How do you cover an oily patch of protein while satisfying the polar groups around it? That is the problem posed by the PRD domain of the GlcA/glcB genes antiterminator from Staphylococcus carnosus, where aromatic and aliphatic side chains lie among histidines, arginines and glutamates.

The target sequence: EVRLTNEIINKSILIMEHDLKYKIDTNSIQYQRFIRHIQFLIRRLQKGEIIQVNDEFGNMLKAHYPLCYNIAVKIIKMMQQHLDVEVYEAELIYLTLHINHFTQQNEKN

The starting design, a 64-residue minibinder: MEERRIERFVRRAKRELREAGTREEQFEVIIRFFRAVFDSPDPDHSTRYLAELVEYAEDLRRRR

The two are predicted to dock like this:
Amino acid sequence: EVRLTNEIINKSILIMEHDLKYKIDTNSIQYQRFIRHIQFLIRRLQKGEIIQVNDEFGNMLKAHYPLCYNIAVKIIKMMQQHLDVEVYEAELIYLTLHINHFTQQNEKN
Amino acid sequence: MEERRIERFVRRAKRELREAGTREEQFEVIIRFFRAVFDSPDPDHSTRYLAELVEYAEDLRRRR
Repeated sequence: EVRLTNEIINKSILIMEHDLKYKIDTNSIQYQRFIRHIQFLIRRLQKGEIIQVNDEFGNMLKAHYPLCYNIAVKIIKMMQQHLDVEVYEAELIYLTLHINHFTQQNEKN
Repeated sequence: MEERRIERFVRRAKRELREAGTREEQFEVIIRFFRAVFDSPDPDHSTRYLAELVEYAEDLRRRR
């Protein structure tokens, strides 16, 4: 539902702001694109869609982007609790990469 | 139209994966692909293509 989706989004942003140590500009196009990805992720989880990948790539992400990976883990755990679903590795990989891209676009400031 | 552009990136990524000699090189190929399609207006396809490339890389490693 819309209220549940908005709650998940708000908590995701709080997790990101806390761990990244800066306030996210919710009026930016980068934010709108990032939120669109989160909305589609939530929709996939609610449909029960499972996308699986081998875990070696996830280990490489953890080694290369540990901050973004840990943020993604926290967000995924929060999503699992709110949606009462199990989330698989592909979505963790996907979210880690989006968080990394989002932070790269904002670090130039 | 955007889907055809992403499919071209996928085909190029698969060719580069076949040419990559190490796990680290394969990782770099997949990261480059993701960055190239990051702002796609179709986020569902991006996740599926990412999973497809990761699985393709694993299949190549199993074949050695």

Every structure and binding outcome here is computed, and none comes from an experiment. Each candidate makes one or two swaps in the template, the best binder so far.

## Candidate 1: a hydroxyl and a histidine

Q: What does Phe38→Tyr/Arg48→His do?

A: Predicted affinity holds steady, and the template stays. In the binder's loop, Tyr38 rests against target His98 and His101, as phenylalanine does. On helix 3, His48 gives up the salt bridge to target Glu49. That bridge may be dispensable, though the binder also shifts position.

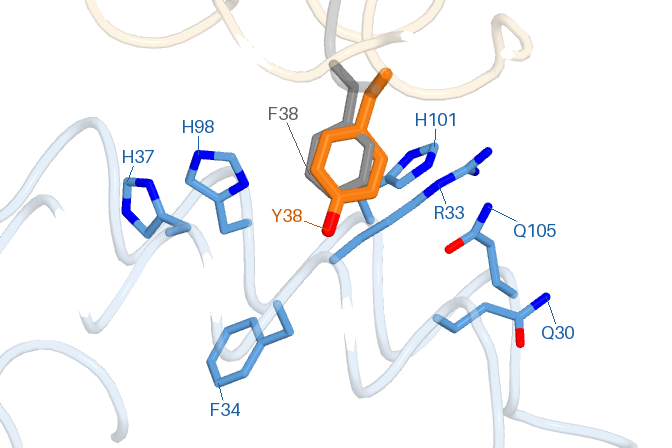
Phe38→Tyr, with the old side chain gray, the new one orange, and target residues including His98 and His101 blue. Throughout, dashed lines are the polar contacts of just the one model drawn; the discussion ignores those that don't recur across predictions.

## Candidate 2: two phenylalanines

Q: How does Phe27→Ser/Phe38→His fare?

A: It is less likely to bind, by the model. On helix 2, Phe27 nestles among target Phe57, Met60, Leu61 and His64, while serine reaches only Met60. His38 adds hydrogen bonds to target His37 and His101, which apparently cannot offset the lost packing.

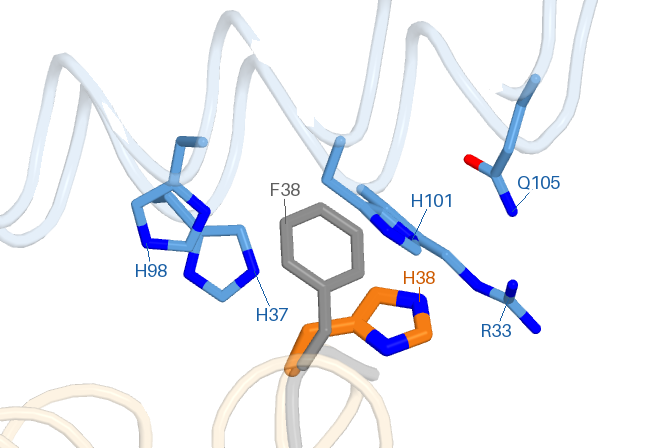
Phe38→His beside target His37, His98 and His101.

## Candidate 3: moving a charge

Q: What about Glu24→Asn/Phe27→Glu?

A: Expected affinity is about level, so neither is kept. Asn24 loses the hydrogen bond to target His64, but Glu27 supplies one and still lies against target Phe57. This may compensate for the missing ring.

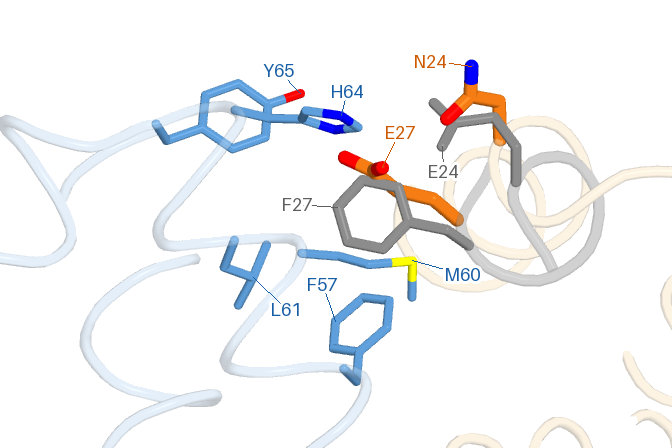
Glu24→Asn/Phe27→Glu near target Phe57, Met60 and His64.

## Candidate 4: one extra carbon

Q: Does Val54→Ile matter?

A: It is expected to enhance affinity, and joins the template. This helix 3 residue keeps its contacts with target Val53 and Phe57 and now reaches Ile93, probably filling the hydrophobic patch more completely.

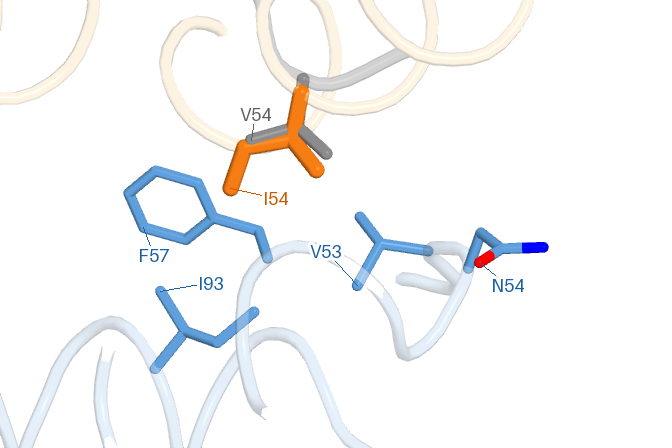
Val54→Ile among target Val53, Phe57 and Ile93.

## Candidate 5: a branch and an amide

Q: What follows from Phe27→Ile/Asp44→Asn?

A: The pair is expected to reduce affinity. Ile27 holds target Met60 and His64 but misses Phe57 and Leu61. On helix 3, Asn44 offers target Arg44 a hydrogen bond in place of a salt bridge. Either loss could be responsible.

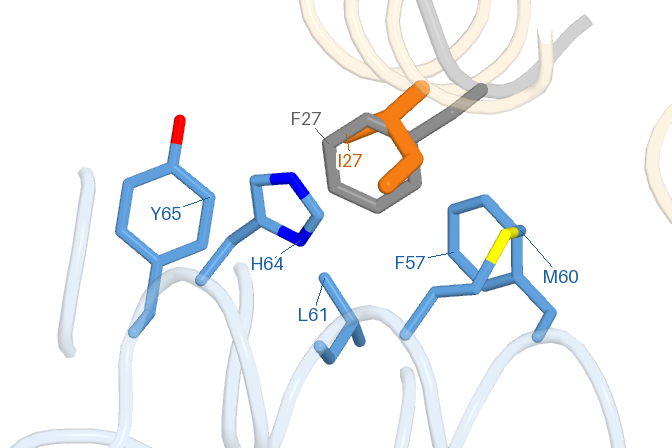
Phe27→Ile with target Phe57, Met60, Leu61 and His64.

## Candidate 6: rings on helix 3

Q: What happens with Thr47→Phe/Ala51→Tyr?

A: The model finds binding about as likely, and the template stands. Both rings spread over target Ile51 and Ala90, but binder Ile54 loses touch with target Val53 and Ile93. The new packing may simply displace the old.

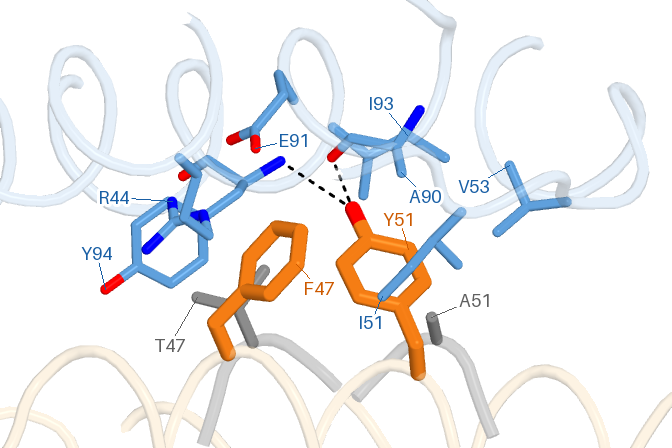
Thr47→Phe/Ala51→Tyr near target Ile51, Ala90 and Tyr94.

## Candidate 7: two aspartates

Q: Where does Arg48→Asp/Glu58→Asp lead?

A: Binding becomes less likely, by the model. Asp48 forfeits the salt bridge to target Glu49 and might repel it, unlike the histidine tried earlier. Farther along helix 3, Asp58 leaves target Glu56 and hydrogen-bonds to Asn54.

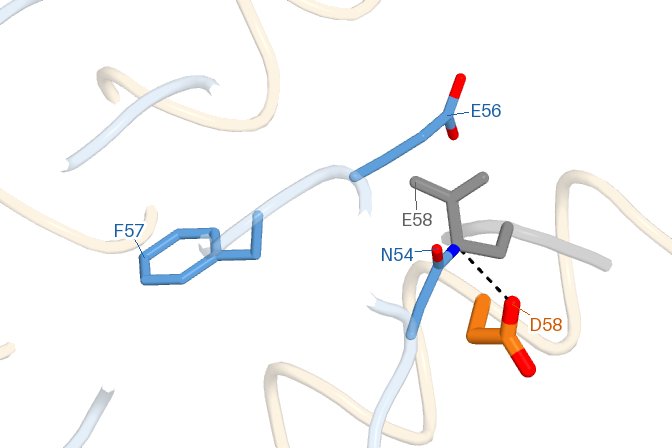
Glu58→Asp beside target Asn54, Glu56 and Phe57.

## Candidate 8: shorter side chains

Q: And Phe38→Ala/Glu58→Asp?

A: This candidate is more likely to bind, by the model, and becomes the template. Ala38 preserves the backbone hydrogen bond to target His37 and the contact with His101, so the ring seems unnecessary. Asp58 again bonds to target Asn54. Neither swap is tested alone, so the credit cannot be divided.

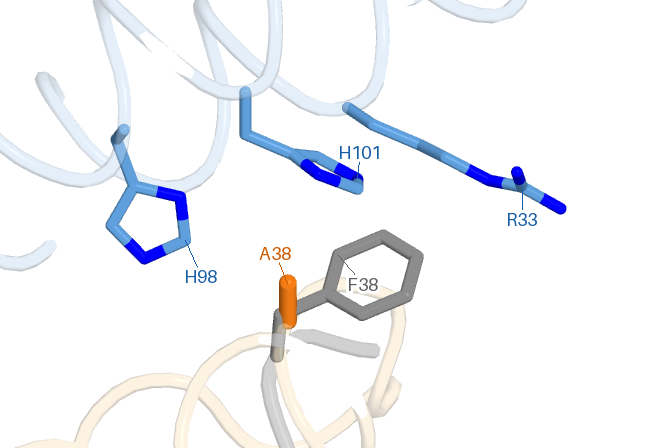
Phe38→Ala with target Arg33, His98 and His101.

## Candidate 9: an amide and an acid

Q: What comes of Phe34→Asn/Thr47→Asp?

A: Reduced affinity is expected. On helix 2, Phe34 covers target Leu97 and His98, which asparagine only grazes. Asp47 gains a salt bridge to target Arg44 and a hydrogen bond to His98, but the lost cover, or the cost of stripping water from a charge, may outweigh them.

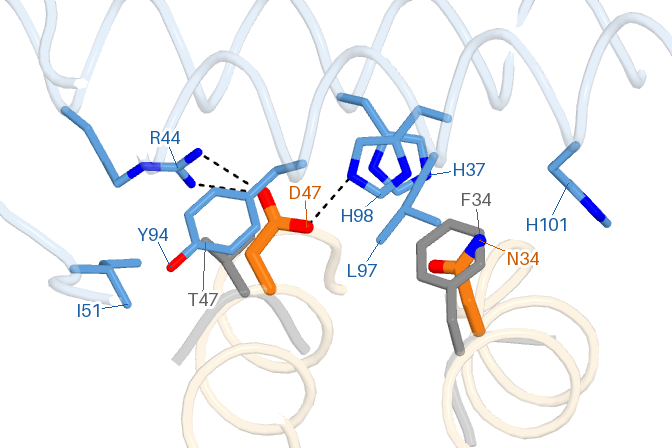
Phe34→Asn/Thr47→Asp near target Arg44, Tyr94, Leu97 and His98.

## Candidate 10: two amides

Q: How does Phe34→Gln/Glu55→Asn compare?

A: Predicted affinity hardly moves, and neither swap stays. Gln34 retains contact with target Leu97, perhaps because it is longer than asparagine. On helix 3, Asn55 trades contact with target Val53 for hydrogen bonds to the backbone at Gln52 and Asn54.

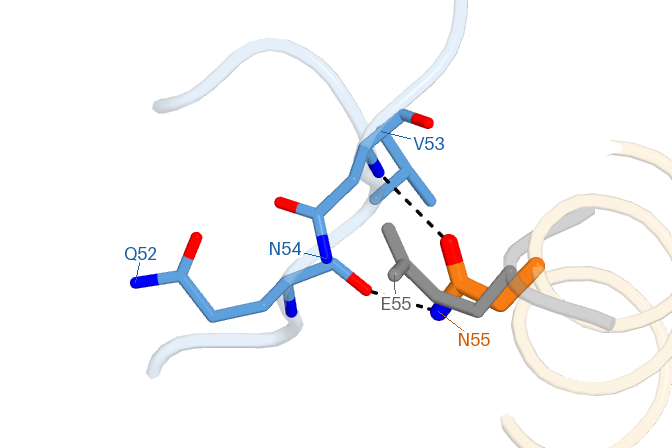
Glu55→Asn alongside target Gln52, Val53 and Asn54.

## Candidate 11: proline in the loop

Q: What does Ala38→Pro change?

A: The design is far less likely to bind, by the model. The backbone hydrogen bond to target His37 and the contact with His101 vanish, and binder Asp39 and Pro43 lose contacts too. Proline restricts the backbone and lacks an amide hydrogen, so it probably disrupts the loop's fit.

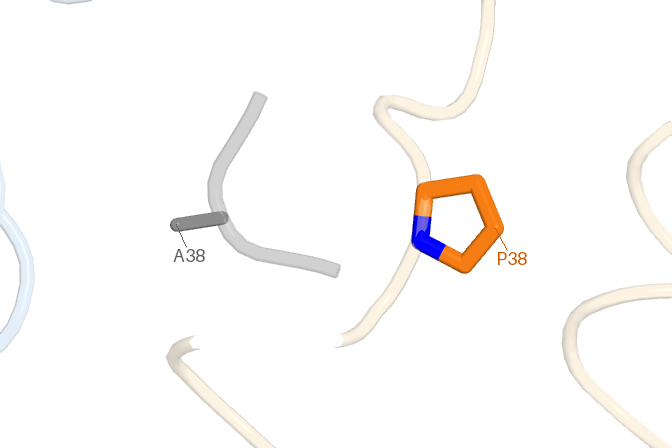
Ala38→Pro, with the old binder laid onto the new pose.

## Candidate 12: leucine and arginine

Q: What is the effect of Thr47→Leu/Glu55→Arg?

A: Together they are expected to enhance affinity, and both enter the template. Leu47 keeps target Arg44 and Tyr94 close while adding nonpolar contact with Ile51 and Ala90. Threonine's hydrogen bond to target Tyr94 goes, but binder Ser46 and the Pro43 backbone step in. Arg55 leaves target Val53 and bonds to the Gln52 backbone. Either swap could drive the gain.

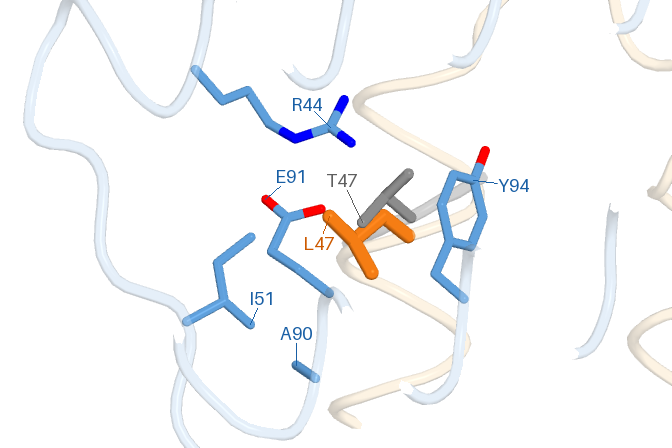
Thr47→Leu among target Arg44, Ile51, Ala90 and Tyr94.

## Candidate 13: helix 2 arginines

Q: Does Arg23→Gln/Arg35→Glu make a difference?

A: Binding is about equally likely, by the model, so the template remains. Gln23 adds a hydrogen bond to target Glu56, while binder position 35 switches its bond from target Tyr65 to His101. These polar contacts seem interchangeable.

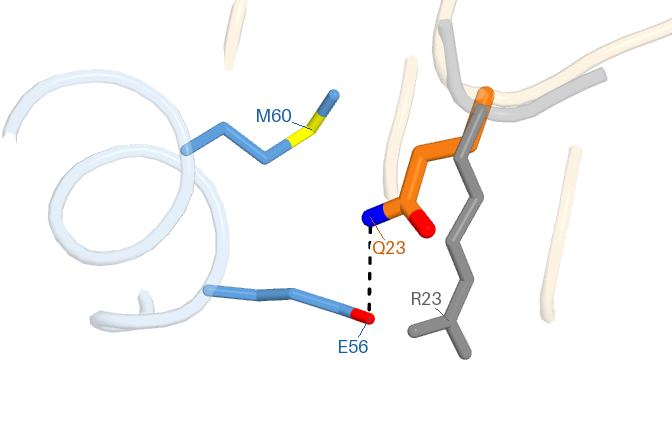
Arg23→Gln beside target Glu56 and Met60.

## Candidate 14: one smaller, one larger

Q: How does Phe27→Val/Phe34→Trp turn out?

A: It is expected to reduce affinity. Val27 still meets target Phe57 and Met60 but falls short of Leu61, His64 and Tyr65. Trp34 keeps target Leu97 and His98 while exchanging Tyr94 for His37, and its own effect is unclear.

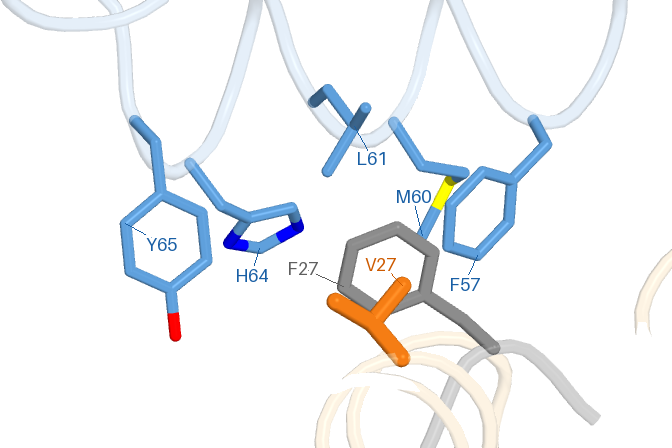
Phe27→Val with target Phe57, Met60, Leu61, His64 and Tyr65.

## Candidate 15: valine with glutamine

Q: What about Phe27→Val/Asp44→Gln?

A: The model rates this less likely to bind. Val27 sheds the same contacts, and Gln44 stays against target Phe40 without the salt bridge to Arg44. Valine, shared with the previous candidate, is a plausible cause but is never isolated.

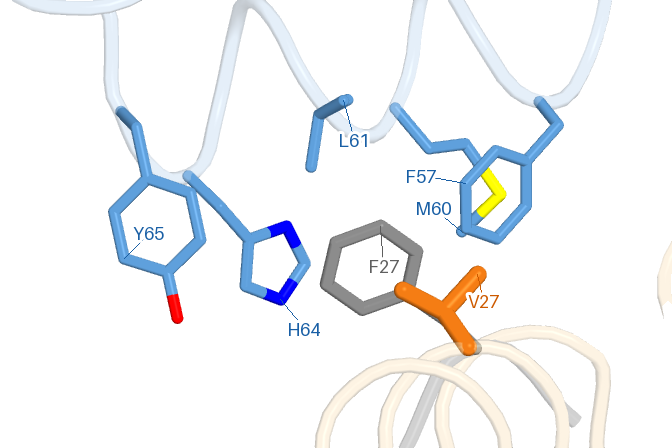
Phe27→Val near target Phe57, Leu61 and His64.

## Candidate 16: glycine in helix 3

Q: What does Ser46→Gly bring?

A: Expected affinity is essentially unchanged, and serine stays. Its hydrogen bond to target Tyr94 disappears, but the backbone of binder Leu47 forms one, possibly making up the difference.

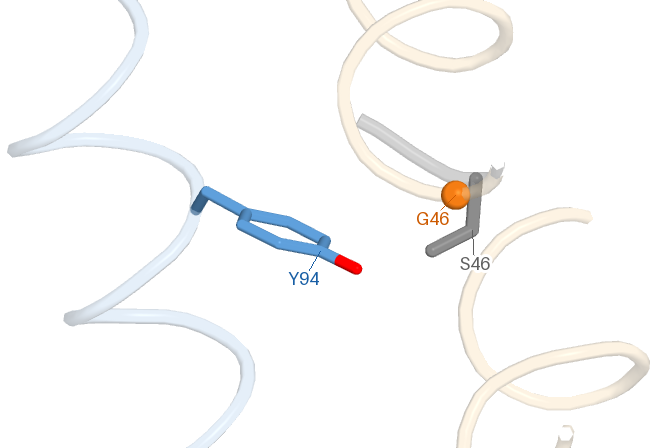
Ser46→Gly next to target Tyr94.

## What the target wants

The best design is candidate 12, carrying Phe38→Ala/Thr47→Leu/Val54→Ile/Glu55→Arg/Glu58→Asp. By the model, it is far more likely to bind than the starting design, and its interface is predicted with confidence.

Its sequence: MEERRIERFVRRAKRELREAGTREEQFEVIIRFFRAVADSPDPDHSLRYLAELIRYADDLRRRR

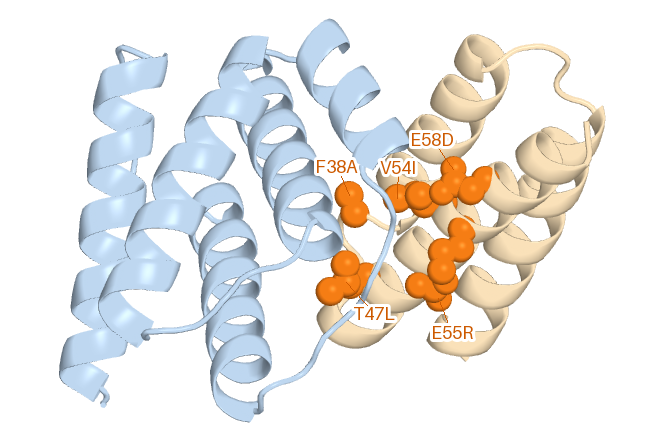
The final complex, with the target pale blue, the binder pale orange and the changed side chains as orange spheres.

The predictions favor well-fitted hydrophobic side chains on both contacting helices. On helix 2, binder Phe27 covers the target patch around Phe57 and Leu61, and binder Phe34 covers Leu97. On helix 3, binder Leu47 and Leu50 meet target Tyr94, while Ile54 reaches target Ile93. Adding aromatic bulk at binder positions 47 and 51 brings no predicted gain.

Around this core, the favored binder has a small Ala38 in its loop, an acidic Asp44 facing target Arg44, and polar Arg55 and Asp58 bonding to the target loop at Gln52 and Asn54.

The clearest thing to avoid is proline at binder position 38. Paired swaps also argue, less firmly, against serine, valine or isoleucine at 27, neutral amides at 44, aspartate at 48, and Asn34 with Asp47. Glu27 and Gln34 are tolerated in their pairings, which suggests that reach at those positions matters more than a ring as such.